A minibinder for a Streptomyces Trm112 family protein

Nonpolar side chains need to be covered closely, while exposed backbone groups need hydrogen bonds to replace the water they lose. The site on this Streptomyces Trm112 family protein posed both problems at once: it lay mostly in loops, with leucines, isoleucines and prolines set among a few charged residues.

The target sequence was: MSPDDPLLQILACPLDKGPLHLVRHEEAKDGLEAPEGDRPDPSETSESLYNPRLHRRYPIVDGIPQLLPSSGEQVTEDEHEELLKRMSS

The starting binder, 91 residues long, was: SNEDEDNAILAHGIVGSVIAMADPSDPKPMKAIAKMVAKKFPKKRADKIMKKVYELRNKIIAIGADTFSDKEMDKLLKIGDDIVAIAMGLS

Modelled complex:
Amino acid sequence: MSPDDPLLQILACPLDKGPLHLVRHEEAKDGLEAPEGDRPDPSETSESLYNPRLHRRYPIVDGIPQLLPSSGEQVTEDEHEELLKRMSS
Amino acid sequence: SNEDEDNAILAHGIVGSVIAMADPSDPKPMKAIAKMVAKKFPKKRADKIMKKVYELRNKIIAIGADTFSDKEMDKLLKIGDDIVAIAMGLS
Repeated sequence: MSPDDPLLQILACPLDKGPLHLVRHEEAKDGLEAPEGDRPDPSETSESLYNPRLHRRYPIVDGIPQLLPSSGEQVTEDEHEELLKRMSS
Repeated sequence: SNEDEDNAILAHGIVGSVIAMADPSDPKPMKAIAKMVAKKFPKKRADKIMKKVYELRNKIIAIGADTFSDKEMDKLLKIGDDIVAIAMGLS
């Protein structure tokens, strides 16, 4: 197990108290590292915590998870399937 | 001001993290929160924030439930409101 942050290991979803998974929203995952001069804006990179049981995503702001029940949002079925693929890798 | 709103957003995140702790008795997440608070706020305000953060954690322990009813969550969020107010410099 290689969590990125010790705090992440001990947080649970506020709704079901089940485990949350760190996910990143980076577009540079196609394995090419050569810059094309139009690299993605670093400000578009974000992290979130994902509950795959409730399909619910919580944002991380300034390194602090936003885990109030109102801070979460449901993801679409397509987003859920994509997140599942990233979690199983 | 924008700084006060940024501080409120940070305080909301702290409140949510304490409520979402899998084991509220674990000192590690509380130490991480205290470090963040000490870095962001002047010592006087940081001390006030952390006093209320510990009050919130202790209330969660006293409830003793794995999940919270709506009424229990409302009580926790009222303590959270105090944390936000202190972070904004309102008390």

All structures here were modeled, and every effect on binding is a prediction drawn from them rather than a measurement. Each variant was built on, and compared with, the best design so far, called the template. Residues belong to the binder unless marked as the target's.

The first variant, V15A+A20M, altered helix 1. V15 grazed target L68, while A20 lay against target P14 and L67 and shared a backbone hydrogen bond with target A12. It was a far poorer predicted binder and could not be placed reliably on the target. Methionine may have been too long for so close an approach, though neither mutation was tested alone.

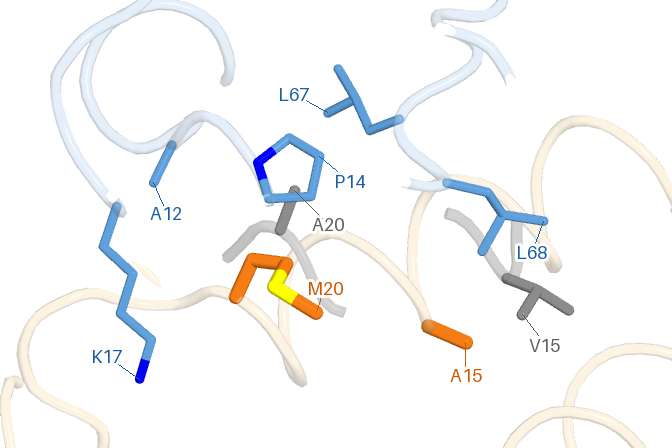
V15A+A20M near target A12, P14, L67 and L68, with old side chains gray, new ones orange and target residues blue. Throughout, dashed lines are the polar contacts of just the one model drawn; the description keeps to bonds found in a majority of the models.

G16M replaced a helix 1 glycine that lightly touched target L67 and L68. The result was a far poorer predicted binder with no dependable bound model. The added side chain probably held the helix away from those leucines.

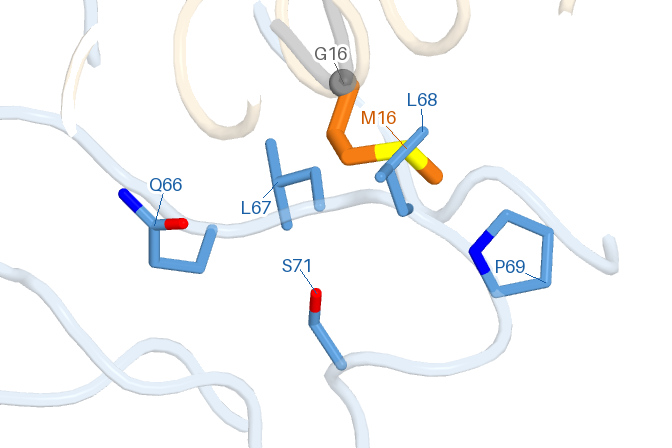
G16M, laid onto the earlier design's pose, beside target Q66, L67 and L68.

D26A removed a loop carboxylate at the edge of target I10. This variant was a poorer predicted binder, and its placement was uncertain. So faint a contact did not explain the loss; the aspartate may have helped shape the binder's loop.

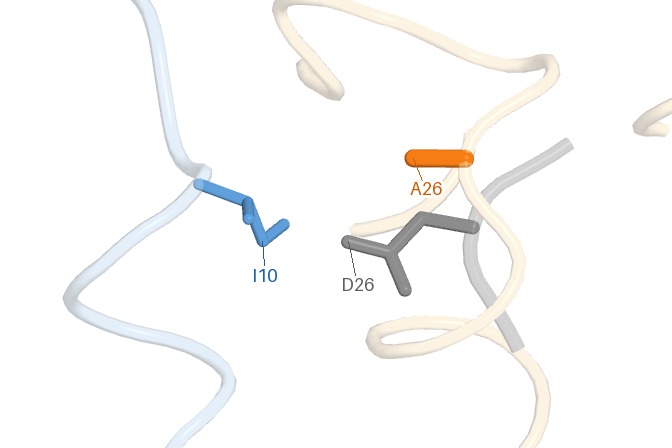
D26A beside target I10.

P29N exchanged a helix 2 proline that rested on target I10. It gave a far better predicted binder and became the template. Asparagine kept that contact, while L10 reached target D62, M36 met target L7, and K40 hydrogen-bonded to the backbone of target D62. Removing the rigid proline ring may have let the helices settle against the site.

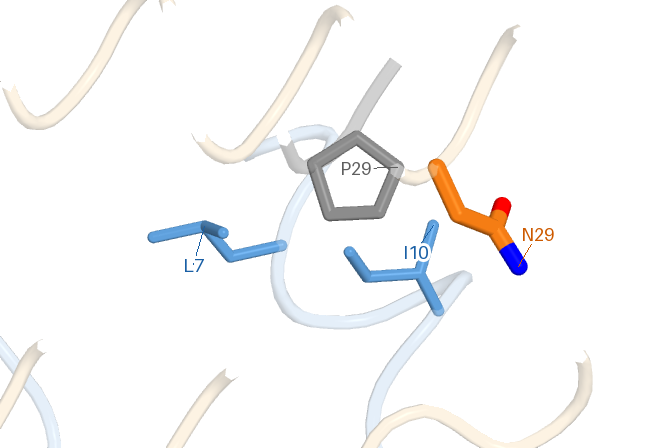
P29N with target L7 and I10.

In helix 1, I9H changed a residue lying against target V61. The variant was a poorer predicted binder. Histidine still met that valine, but target D62 lost its contact with L10 and a salt bridge with K40. A flat, polar ring probably suited this spot less than an aliphatic chain.

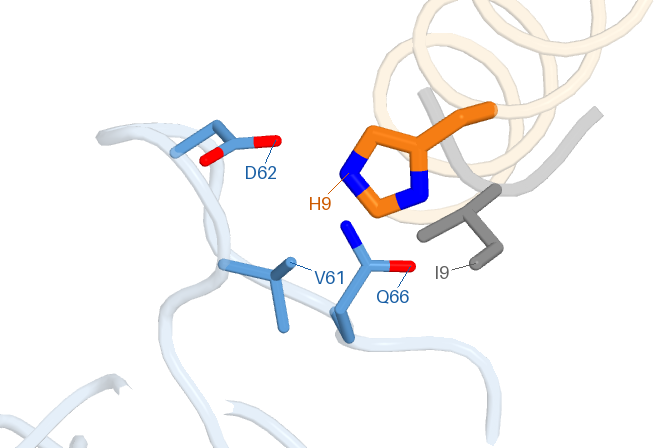
I9H with target V61, D62 and Q66.

G16M+A22M changed the glycine beside target L67 and L68 and a loop alanine whose backbone bonded to that of target I10. The pair made a far poorer predicted binder, with no credible docked arrangement. G16M had done as much alone, so little could be learned about A22M.

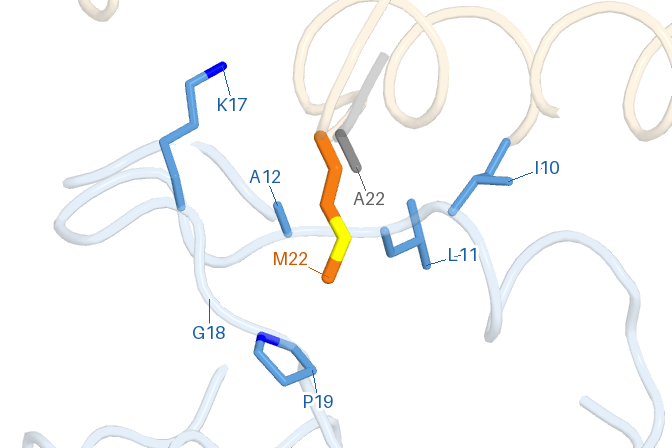
A22M near target I10, L11 and A12.

G16T put a shorter, branched side chain on the same glycine next to the target's leucines. It too was a far poorer predicted binder, lacking a reliable position on the target. Even threonine apparently took up too much room.

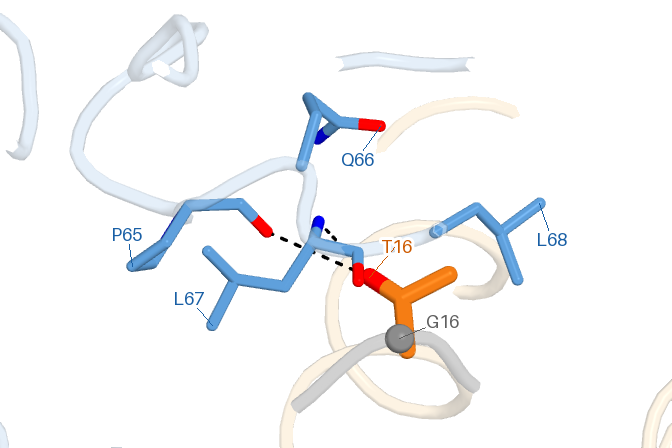
G16T beside target P65, Q66, L67 and L68.

L10K+S17F replaced two helix 1 residues: a leucine against target D62 and I64, and a serine skimming target L11 and P65. A far poorer predicted binder resulted. Phenylalanine touched target L7, I10, L11 and P65, but lysine kept only target I64, and M36 left target L7. The ring may have crowded out M36, or the charge may have been costly beside a nonpolar residue.

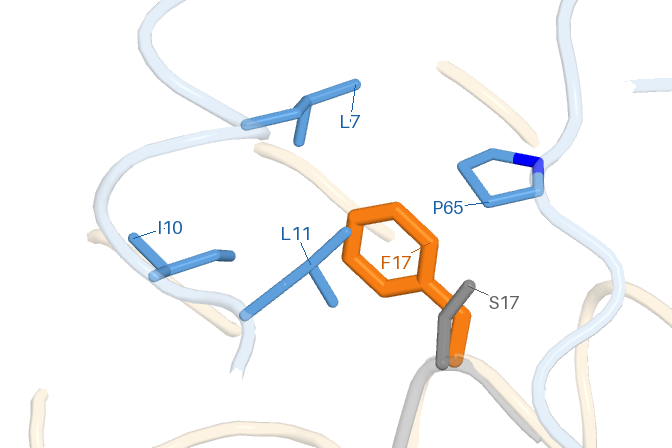
S17F among target L7, I10, L11 and P65.

A20E+L77H changed the alanine bonded to target A12 and touching target L67, along with a helix 4 leucine that brushed target L68. This was a far poorer predicted binder, and no trustworthy complex emerged. Burying a carboxylate at position 20 was a plausible cause, although the histidine may have contributed.

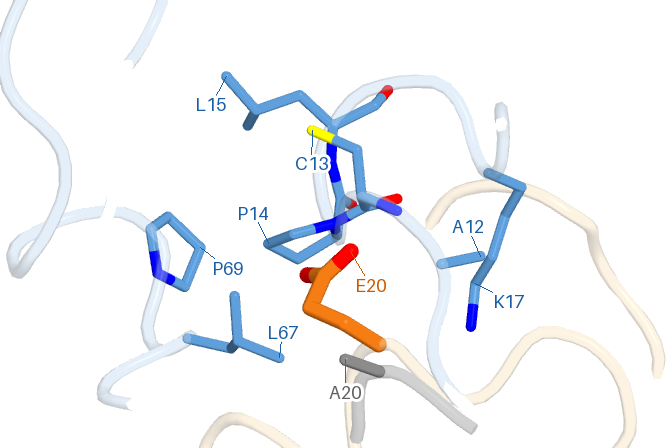
A20E, laid onto the earlier design's pose, near target A12, P14 and L67.

A22K+T67V altered two loop residues, the alanine bonded to the backbone of target I10 and a threonine against target D16. The variant was a better predicted binder, and both mutations entered the template. K22 kept the backbone bond, added a hydrogen bond to the backbone of target Q9, and lay along target I10, L11 and A12. V67 touched target L15 and D16, and I9 gained a backbone hydrogen bond to target Q66. Either mutation could have helped by covering more surface.

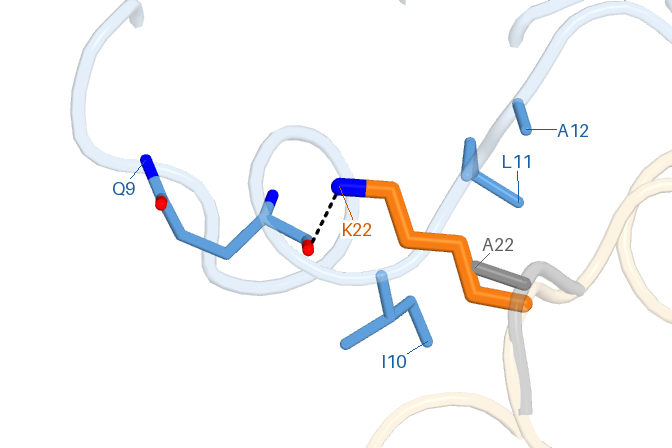
A22K with target Q9, I10, L11 and A12.

I9L+A20V reshaped the isoleucine at target V61 and Q66 and enlarged the alanine at target A12, P14 and L67. It was a far poorer predicted binder. Both new residues kept and extended the old contacts, but H12 left target L68, and hydrogen bonds from M21 to target K17 and from K22 to target Q9 disappeared. Extra bulk at position 20 may have shifted the helix, though I9L could have shared the blame.

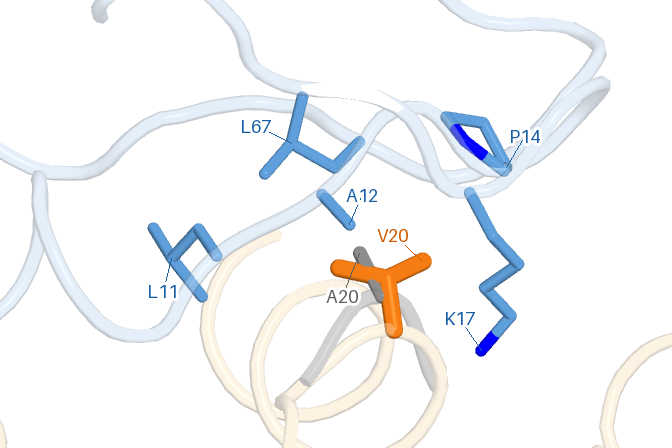
A20V near target A12, P14 and L67.

I14V+K22R trimmed a helix 1 residue in faint contact with target I64 and exchanged the lysine lying along target Q9 to A12. This better predicted binder became the template. V14 had no steady partner, and R22 retained only the backbone bond to target I10 and contact with target A12. V15 now rested on target L68, and D66 replaced M21 in hydrogen-bonding to target K17. Yet M36 and K40 lost contacts and D6 approached the like-charged target D62, so the contacts did not clearly explain the gain.

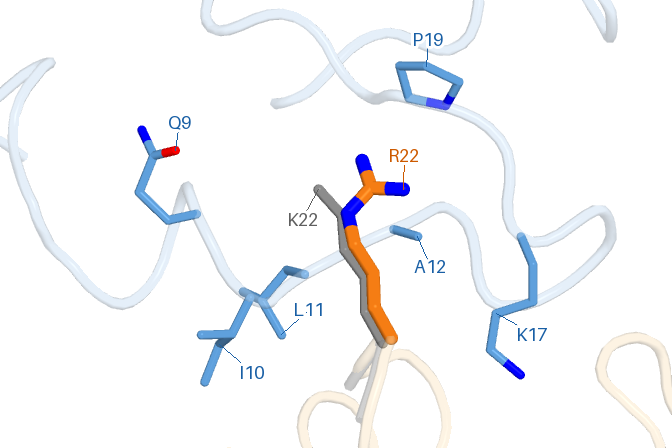
K22R with target Q9, I10, L11 and A12.

N29I+M73V replaced the asparagine on target I10 and a helix 4 methionine on target P69. Together they made a poorer predicted binder. Isoleucine reached target I10 and L11, and R22 gained hydrogen bonds, but valine scarcely reached target P69 and D66 no longer lay against target K17. The shorter reach at position 73 may have outweighed the gains, or position 29 may have preferred asparagine.

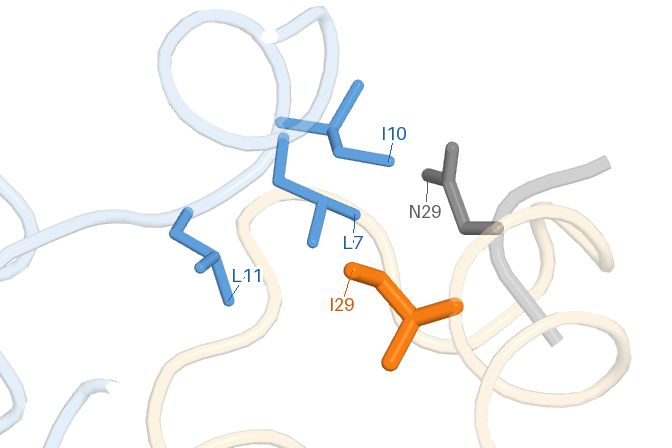
N29I with target L7, I10 and L11.

V15T swapped a methyl for a hydroxyl on the valine touching target L68. The variant was a poorer predicted binder. Threonine kept the contact, but among other shifts A20 parted from target P14. Since the shape hardly changed, polarity beside a leucine was the likely cost.

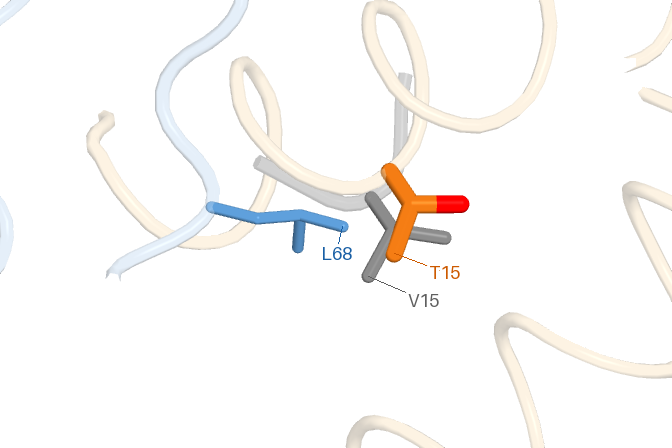
V15T beside target L68.

In helix 2, M36I replaced a methionine that now only grazed target L7 and I64. A poorer predicted binder resulted. Isoleucine settled on target L7, but L10 lost target I64 and D66 drew back from target K17. Branching close to the backbone may have disturbed the seating of the helices.

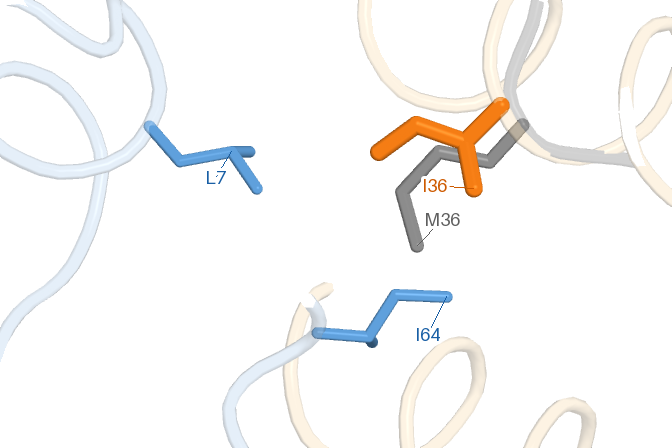
M36I with target L7 and I64.

G16A added just a methyl group to the glycine facing target L67 and L68. It was a far poorer predicted binder. Alanine pressed against both leucines, and M36 and K40 regained contacts, but H12 lost target L68 and I9 lost its bond to target Q66. As with methionine and threonine, the side chain seemed to obstruct the helix's approach.

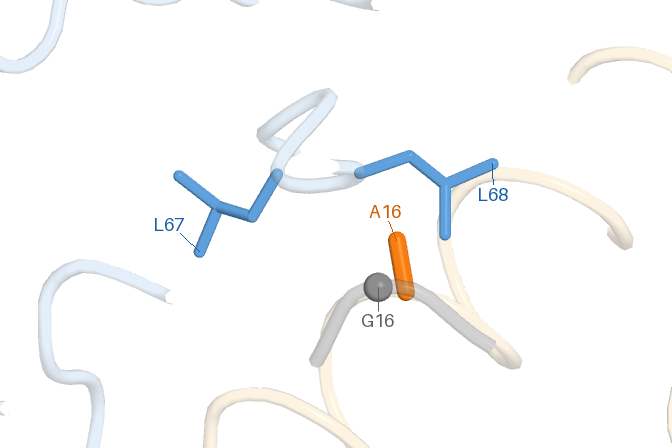
G16A beside target L67 and L68.

I19Y placed an aromatic ring on a helix 1 residue whose backbone bonded to target K17. This variant was a far poorer predicted binder. Tyrosine met target P14 and P69 and some contacts formed elsewhere, but that bond vanished and both H12 and V15 left target L68. The ring probably displaced the helix to make room for itself.

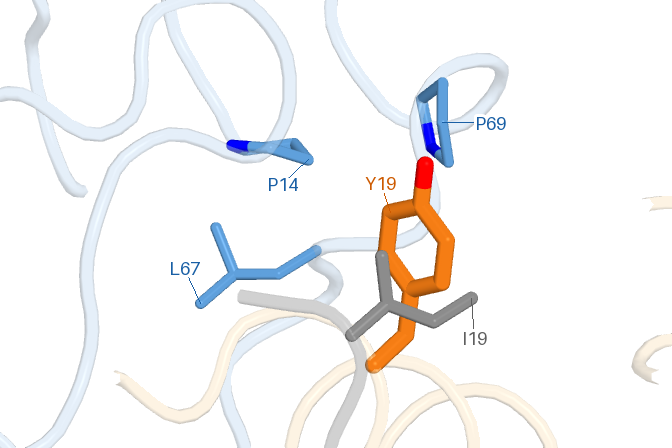
I19Y with target P14, L67 and P69.

The best design overall carried I14V+A22R+P29N+T67V. It was a far better predicted binder than the start, with a confidently modeled interface. Its sequence was: SNEDEDNAILAHGVVGSVIAMRDPSDPKNMKAIAKMVAKKFPKKRADKIMKKVYELRNKIIAIGADVFSDKEMDKLLKIGDDIVAIAMGLS

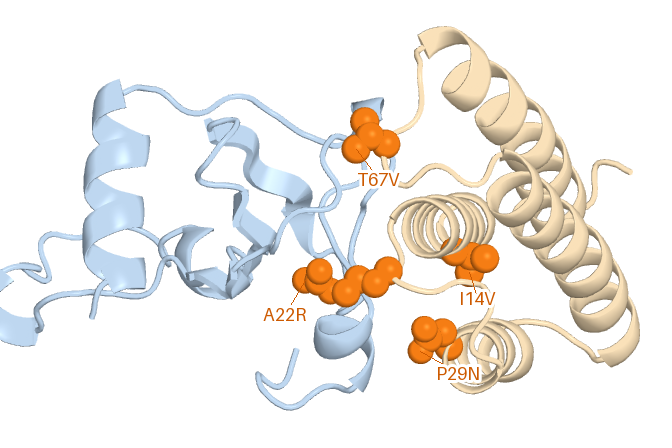
The final complex, with the target pale blue, the binder pale orange and side chains that differ from the start as orange spheres.

The predictions favored a binder whose first helix lay close against the target's nonpolar loops. Aliphatic I9, L10 and V15 covered target V61, I64 and L68, with H12 also on that leucine. Position 16 favored glycine over every replacement tried, and position 20 appeared to need a small alanine, although it was never changed alone. Backbone hydrogen bonds tied I9, I19, A20 and R22 to target Q66, K17, A12 and I10, respectively.

Around that helix, the predictions favored asparagine over proline at position 29. On the weaker evidence of paired mutations, they also favored a long basic residue at 22, valine at 67 near target D16, and methionine at 73 against target P69. They disfavored added bulk at 16, 19 and probably 20, polar replacements at 9 and 15, and isoleucine at 36. New local contacts were no guarantee of better predicted binding, especially when they pulled helix 1 off target L68.